Client: The target is a UBC core domain-containing protein from Stentor coeruleus: MRSRACRRLEKELVQIKRDHSSFEVIPSEDEELKWRVIFSAPEDCIYTGEKYALNFTFDDTYPVESPEVVFVGKPPVHEHVYSNGFICLSSLHSGWRPSFTVASTVLSIISMLASAKNKKKPKDDKEVVRTTKGQRSKDQSWEFHDETC

The starting antibody Fv, numbered sequentially along each chain, is: VH: DVQLQESGPSLVKPSQTLSLTCSVTGDPRLVKQLSWIRKFPGNRLEYMGYVNFINIKFYNPSLKSRISITRDTSKNQYYLDLNSVTTEDTATYYCANKKFNYWGQGTLVTVSA VL: DIVLTQSPATLSVTPGNSVSLSCRASQSIDLGLHWYQQKSHESPRLLIKAADILNSGIPSRFSGSGSGTDFTLSINSVETEDFGMYFCQQRYGAVLTFGGGTKLEIK

Computed backbone of the complex, before any changes:
Amino acid sequence: MRSRACRRLEKELVQIKRDHSSFEVIPSEDEELKWRVIFSAPEDCIYTGEKYALNFTFDDTYPVESPEVVFVGKPPVHEHVYSNGFICLSSLHSGWRPSFTVASTVLSIISMLASAKNKKKPKDDKEVVRTTKGQRSKDQSWEFHDETC
Amino acid sequence: DVQLQESGPSLVKPSQTLSLTCSVTGDPRLVKQLSWIRKFPGNRLEYMGYVNFINIKFYNPSLKSRISITRDTSKNQYYLDLNSVTTEDTATYYCANKKFNYWGQGTLVTVSA
Amino acid sequence: DIVLTQSPATLSVTPGNSVSLSCRASQSIDLGLHWYQQKSHESPRLLIKAADILNSGIPSRFSGSGSGTDFTLSINSVETEDFGMYFCQQRYGAVLTFGGGTKLEIK
Repeated sequence: MRSRACRRLEKELVQIKRDHSSFEVIPSEDEELKWRVIFSAPEDCIYTGEKYALNFTFDDTYPVESPEVVFVGKPPVHEHVYSNGFICLSSLHSGWRPSFTVASTVLSIISMLASAKNKKKPKDDKEVVRTTKGQRSKDQSWEFHDETC
Repeated sequence: DVQLQESGPSLVKPSQTLSLTCSVTGDPRLVKQLSWIRKFPGNRLEYMGYVNFINIKFYNPSLKSRISITRDTSKNQYYLDLNSVTTEDTATYYCANKKFNYWGQGTLVTVSA
Repeated sequence: DIVLTQSPATLSVTPGNSVSLSCRASQSIDLGLHWYQQKSHESPRLLIKAADILNSGIPSRFSGSGSGTDFTLSINSVETEDFGMYFCQQRYGAVLTFGGGTKLEIK
């Protein structure tokens, strides 16, 4: 029998395909609780025409616990997005509620991008990128997320 | 694996600042968020707040004017400062990771004149 | 704040028997309840996540059930190592809260 988190995510996937067909959701073939989501930047903003990719890593208690969400590839230059892809958005941390979904999370990120007026990194970008390397690993790895499989 | 260990004074005088350190050993990458919890005499547990690896913080509103949680990544240490303590702040203080599956051993802090 | 009420306050049991511990929330918390064990002079140990998910390394004699406001921790065939305090914790609201605990003691 599949886990509760897996069954919830299967339901969410159906809803995304129905209601948010512009999001491309690619579940991991090797890991049940890991998704990649590709979306286009919102219209009429400084990122228009760009595509971005997010990696979602889900805990087995999802949606009680928030997913871990990072930009992969080339992240947007934004005051709430670190150059290593980490996202400073309260709804991914203390503001998470179990009623939130992958779709609502992507929409929150889209809204964050749409409201930006200039491309500017967080003031502490250099410090955060340095301190999230762990033991100097070159991959800004999911190892800061708890292992779930 | 990761291990968490609280350290700091066992006795603090009223009106002073209680300052504690949580040291992380083992694999520090497993600690993405560090929470502080305290247990009062009589077995009442209170969640105090957290700081995470990108310096997002949350403080229990009951403590918000008195509490500060910080970190030093180069030392793999997290800090709790609680200002203006009274005898009602006497408790065992714990640090724990985001999922609460790793806890320190706890340190008893007594606030007494 | 979401209040968690645990009952009974103390539960006396002979090893080998089974027990159930109750935690009730002041409002619906969906599945957002965790259970902890704390033995004398030890830190809390996470037993059950999200109402009914057994934490890694926890014996299968422990189980959880419930949703909404009414939750139960069950221990099948209590062992001598199981005596101690049991706490529930909600993770639904922004401010995490704990129940007052149930003491499990030898009869």

Consultant: Every structure and binding effect discussed here is computed, not measured.

Client: The first step combines H:K32L, H:N55T, H:N97M and L:R91A. H:K32 and L:R91 form salt bridges with target E68 and E65, H:N55 grazes D124, and H:N97 has no stable contact. What happens?

Consultant: The modelled interface deteriorates sharply, leaving no reliable placement on the target. Removing the positive partners of those glutamates may be responsible, though no edit is isolated.

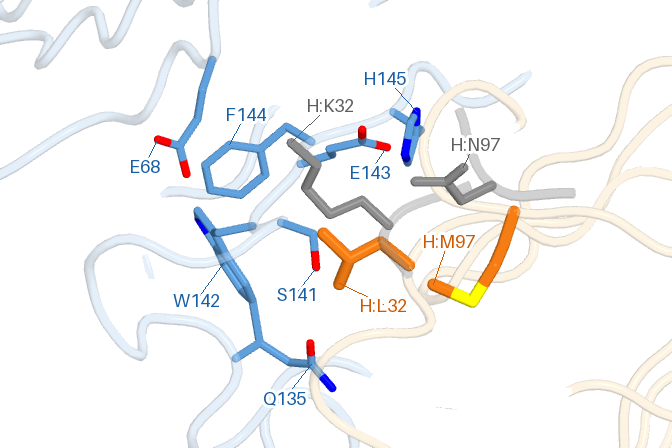
H:K32L and H:N97M near target E68 and W142, with old side chains gray, new ones orange and target residues blue. Each close-up shows one of several predicted models, with close polar atoms joined by dashes; a bond that most other predictions lack is treated as absent in the text.

Client: What about H:K32L with H:N52D, H:K99N and L:G32A? The lysines pair with target E68 and D59, H:N52 hydrogen-bonds to H93, and L:G32 brushes V64.

Consultant: The predicted effect is strongly negative, and the binding position becomes uncertain. Losing positive charges while adding a negative one plausibly suits this acidic patch poorly.

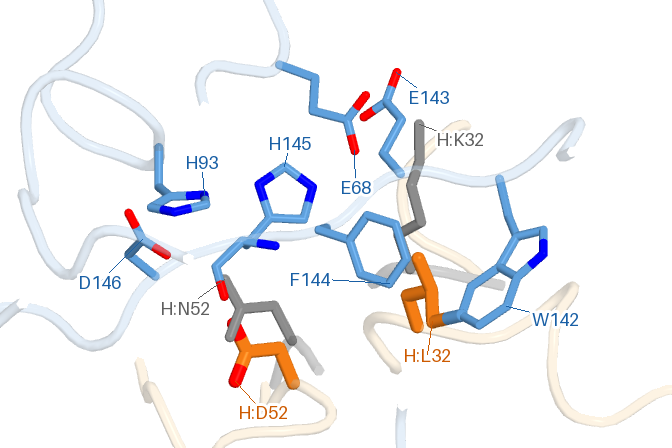
H:K32L and H:N52D near target E68 and H93.

Client: And H:N52S alone, at the hydrogen bond to target H93?

Consultant: It is predicted to be harmless. Serine makes no lasting contact, so that bond seems dispensable. The starting sequence remains the working design.

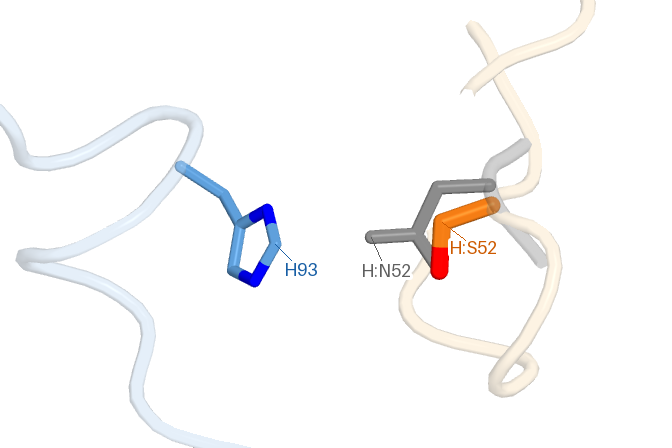
H:N52S beside target H93.

Client: How does H:F53H fare? The phenylalanine rests against target F86 and T132.

Consultant: The modelled interface improves, and this becomes the working design. Histidine keeps those contacts. Nearby, H:V31 and H:K32 gain hydrogen bonds to target Q135, and H:K32 shifts its packing from E68 to Q135 while keeping its salt bridge. The smaller, more polar ring may let the neighboring loop settle.

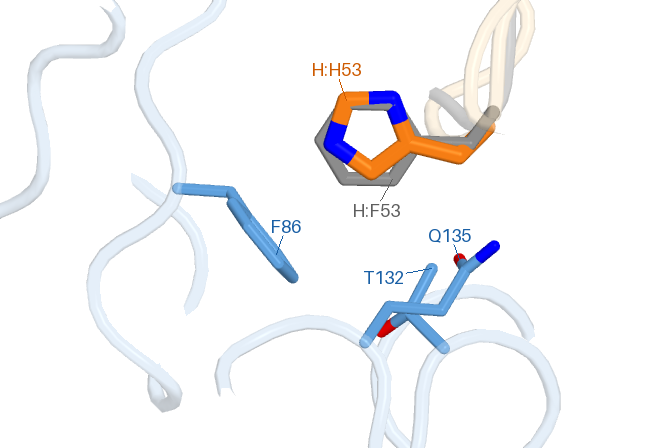
H:F53H with target F86, T132 and Q135.

Client: L:L31 lies against target R4. What does L:L31T do?

Consultant: The predicted effect is neutral, so leucine stays. Threonine still contacts R4 and adds a hydrogen bond, perhaps offsetting its smaller nonpolar surface.

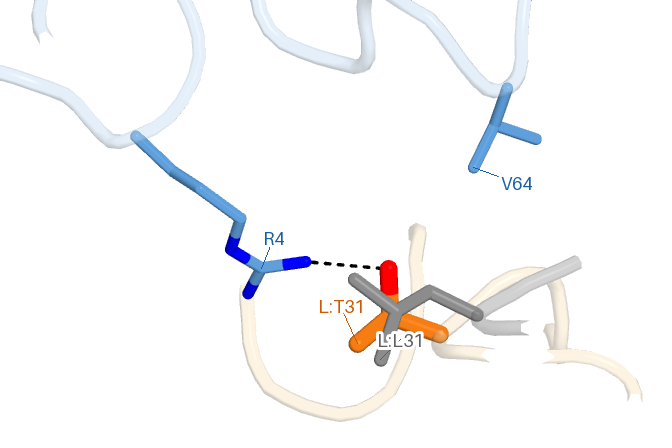
L:L31T with target R4 and V64.

Client: And L:G32Y, where glycine just reaches target V64?

Consultant: This is expected to be a much weaker binder, with no dependable bound arrangement. There is probably too little room for an aromatic ring.

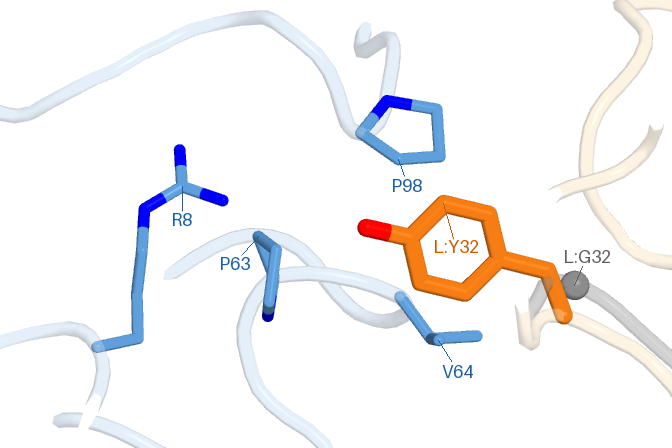
L:G32Y among target R8, P63, V64 and P98.

Client: What of H:K99R, at the salt bridge with target D59?

Consultant: The modelled interface is about as good as before, and lysine stays. Arginine preserves the bridge and adds packing against D59, suggesting that either positive side chain serves.

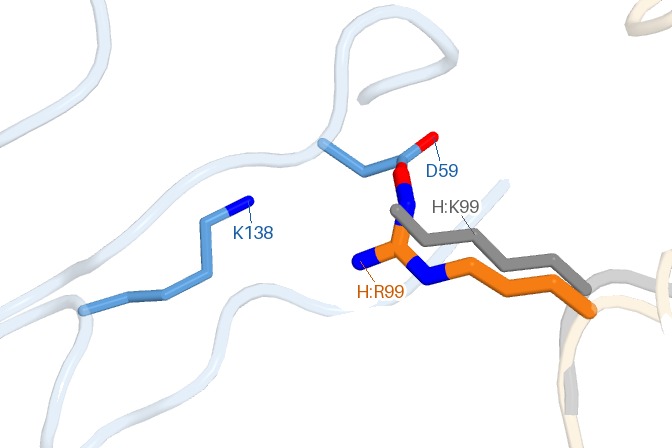
H:K99R with target D59 and K138.

Client: Next come H:R29I, H:F58N, L:D52S and L:A94S. H:R29 skims target K133 through Q135, H:F58 leans on target S94, L:D52 pairs with R4, and L:A94 grazes target S94.

Consultant: Together they are predicted to be helpful, and all enter the working design. H:I29 hydrogen-bonds through its backbone to Q135, and H:N58 still meets target S94. L:S52 replaces the R4 salt bridge with a hydrogen bond, while L:S94 lightly touches target S94 and R97. Better anchoring at Q135 could contribute, but the credit cannot be divided.

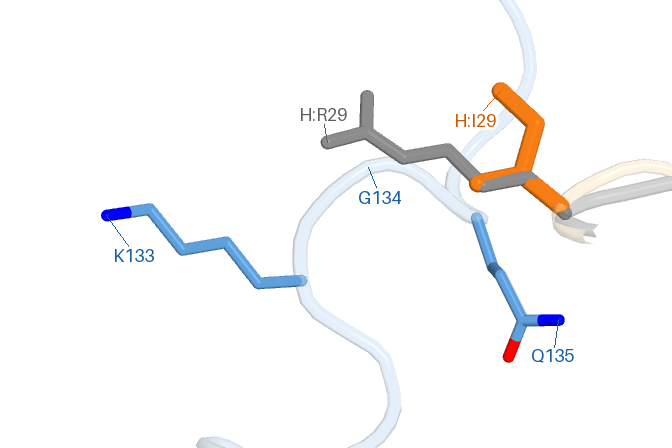
H:R29I beside target K133, G134 and Q135.

Client: H:V31 hydrogen-bonds to target Q135 through its backbone. Does H:V31I matter?

Consultant: The edit is predicted to be harmless, but is not kept. The bond persists, presumably because it does not involve the side chain.

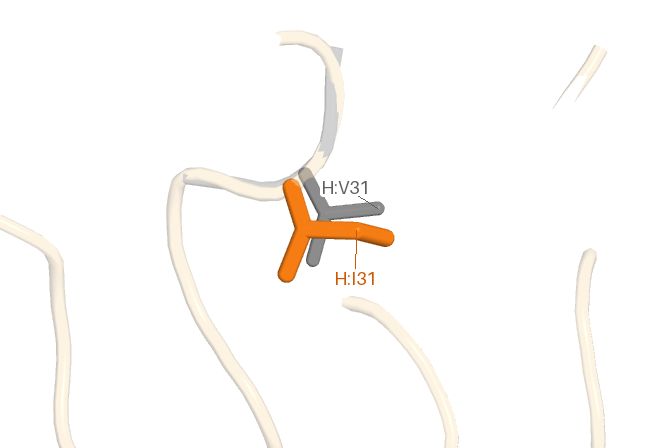
Close-up of H:V31I, with no target residue near enough to draw.

Client: What about L:L31D, replacing the leucine against target R4?

Consultant: A much weaker binder is expected. Aspartate forms a salt bridge with R4, but L:A50 loses its packing against target V64. Since threonine is tolerated, the cost may lie in partly burying a charge.

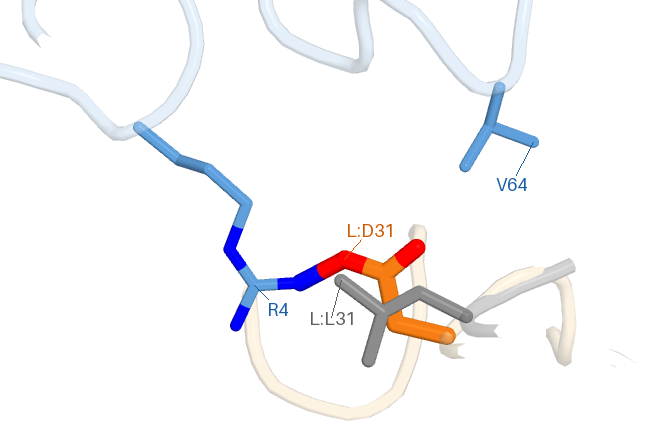
L:L31D with target R4 and V64.

Client: Consider H:Y50H, H:I54L, H:K99H and L:G32P. H:Y50 hydrogen-bonds to the backbone of target S94, and H:I54 nestles among Y82, F86, C88 and V128. H:K99 pairs with D59, and L:G32 brushes V64.

Consultant: The set is predicted to be very harmful, and no trustworthy complex emerges. Histidine is usually uncharged, leucine branches differently from isoleucine, and proline constrains the backbone. Any of these could contribute.

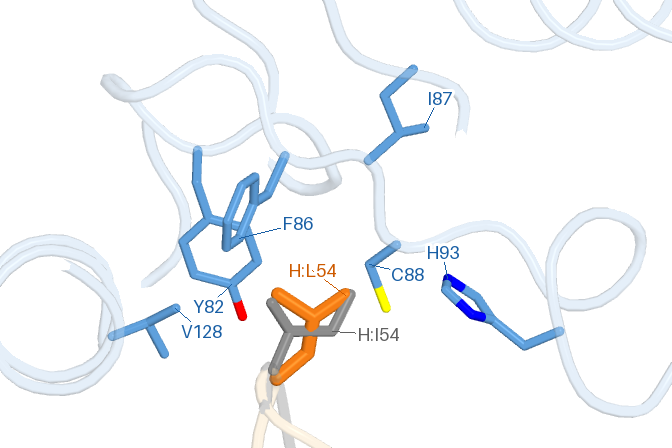
H:I54L among target Y82, F86, C88 and V128.

Client: And L:G32A by itself, at that light contact with target V64?

Consultant: The predicted effect is positive, so it joins the working design. Alanine still only grazes V64, but L:D30 now meets target P98, while H:N52 loses its bond to H93. A methyl group may steady the loop where tyrosine would crowd it. Its earlier appearance in a losing combination says little about its own effect.

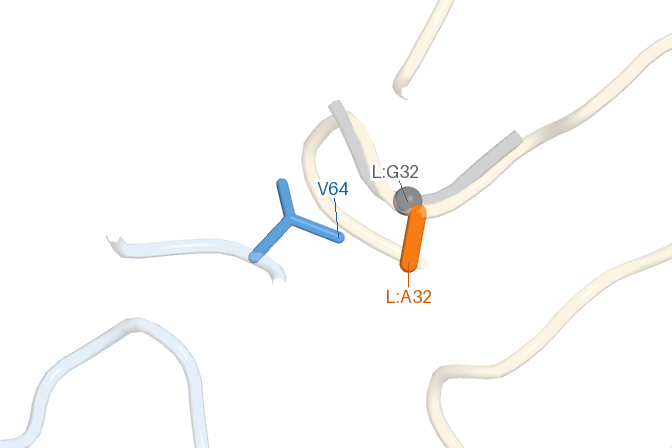
L:G32A beside target V64.

Client: H:N55 only skims target D124 and V128. What comes of H:N55F?

Consultant: The modelled interface deteriorates. Phenylalanine packs against V128 and H:N52 regains its H93 bond, but L:D30 loses P98. The ring may shift how the antibody sits, though the contacts do not settle this.

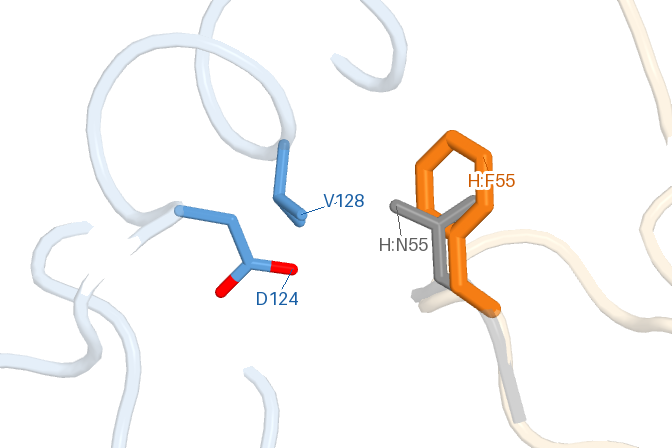
H:N55F with target D124 and V128.

Client: What about L:A32F, L:A50W, L:R91N and L:Y92D? L:A32 grazes target V64, while L:A50 meets T61 and V64 and makes a backbone hydrogen bond to R4. L:R91 pairs with E65, and L:Y92 covers R97 and P98.

Consultant: The predicted effect is heavily negative, with no credible docking. Large rings in place of alanines probably crowd the interface, and the other edits remove a positive charge and an aromatic surface. Their separate effects are unknown.

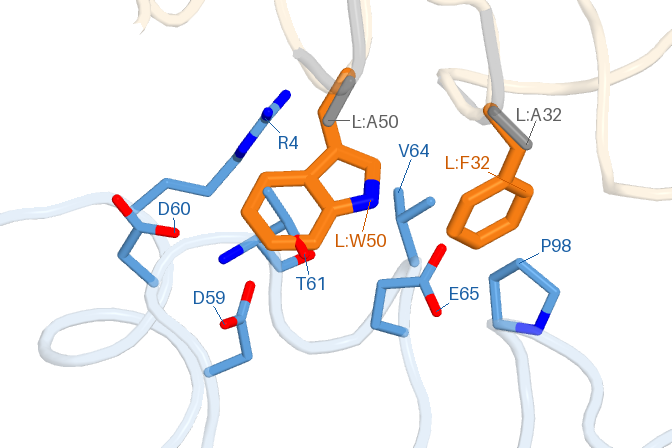
L:A50W and L:A32F laid onto the earlier design's pose, near target R4, T61 and V64.

Client: L:I53 sits against target R4 and T61. How does L:I53F compare?

Consultant: It is expected to be a weaker binder. The ring keeps those neighbors and reaches D60, and the H:N52 bond to H93 returns. These gains do not explain the decline, though an aromatic ring may fit poorly beside an aspartate.

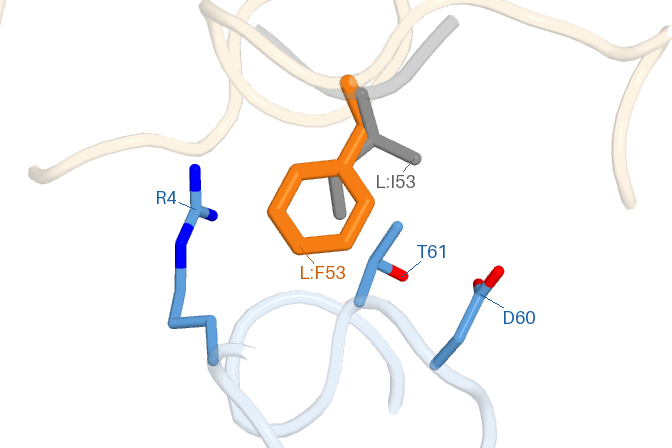
L:I53F with target R4, D60 and T61.

Client: And L:S94N, where the binder's serine just touches target S94?

Consultant: The predicted effect is negligible, so serine stays. Asparagine skims target S94 and G95, H:Y50 packs against target S94, and H:N52 and H:I54 gain hydrogen bonds to H93 and Y82. These additions apparently bring no net benefit.

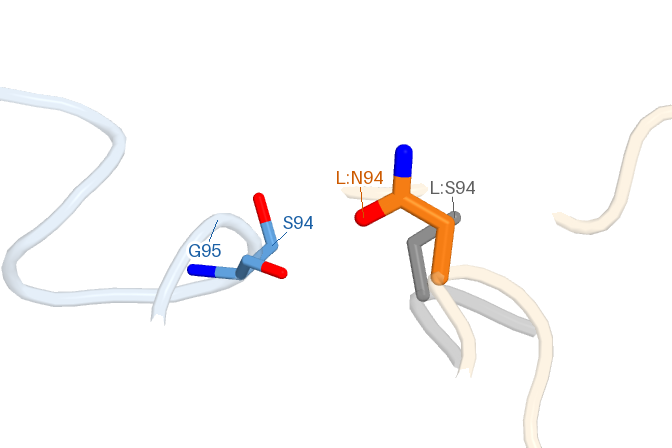
L:S94N beside target S94 and G95.

Client: What about H:I29L, H:K32T, H:N52V and L:I53V? H:I29 holds target G134 and Q135, H:K32 engages E68 and Q135, H:N52 grazes H93, and L:I53 meets R4 and T61.

Consultant: The modelled interface deteriorates badly. H:L29 preserves its contacts and H:V52 packs against H93. However, H:T32 loses the E68 bridge and scarcely reaches Q135, while L:V53 has no stable contact. Those shortened side chains are the likeliest causes, though neither is isolated.

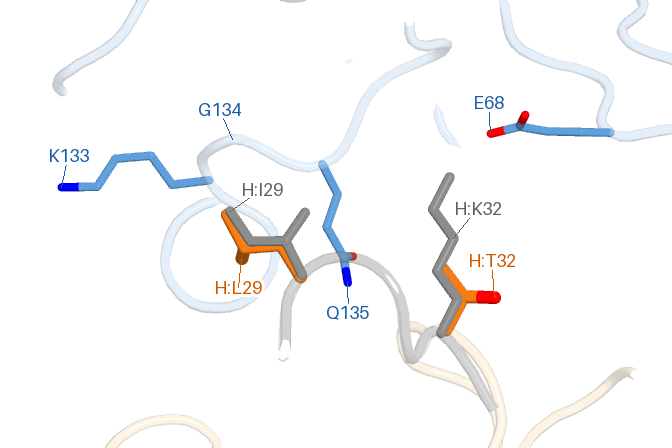
H:I29L and H:K32T with target E68, G134 and Q135.

Client: Which design is best overall?

Consultant: The working design carrying H:R29I, H:F53H, H:F58N, L:G32A, L:D52S and L:A94S. It is expected to be a much stronger binder than the start, with a confidently modelled interface.

Its sequence is: VH: DVQLQESGPSLVKPSQTLSLTCSVTGDPILVKQLSWIRKFPGNRLEYMGYVNHINIKNYNPSLKSRISITRDTSKNQYYLDLNSVTTEDTATYYCANKKFNYWGQGTLVTVSA VL: DIVLTQSPATLSVTPGNSVSLSCRASQSIDLALHWYQQKSHESPRLLIKAASILNSGIPSRFSGSGSGTDFTLSINSVETEDFGMYFCQQRYGSVLTFGGGTKLEIK

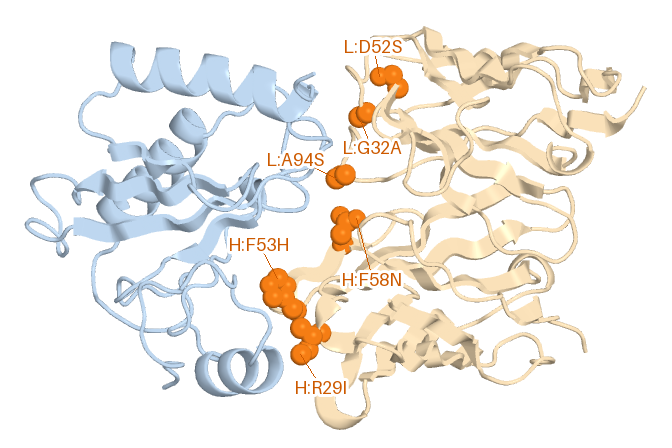
The final complex, with target pale blue, binder pale orange and changed side chains as orange spheres.

Client: So what does this target want from a binder?

Consultant: The predictions favor positive side chains facing its acidic residues: H:K32 at E68, lysine or arginine at H:99 for D59, L:K49 at D60 and L:R91 at E65. Every variant replacing H:K32 or L:R91 fares much worse, although always alongside other edits.

They also favor histidine at H:53 against target F86 and T132, and backbone hydrogen bonds from H:29 and H:31 to Q135. The best design keeps nonpolar packing from H:I54 and H:I56 around C88, L:L31 and L:I53 at R4, and L:Y92 over R97 and P98. Near target V64, small residues fit, with alanine at both L:32 and L:50.

The predictions argue against aspartate at L:31 and large rings at L:32, L:53 or H:55. An extra contact, even a salt bridge, does not by itself make a better modelled interface.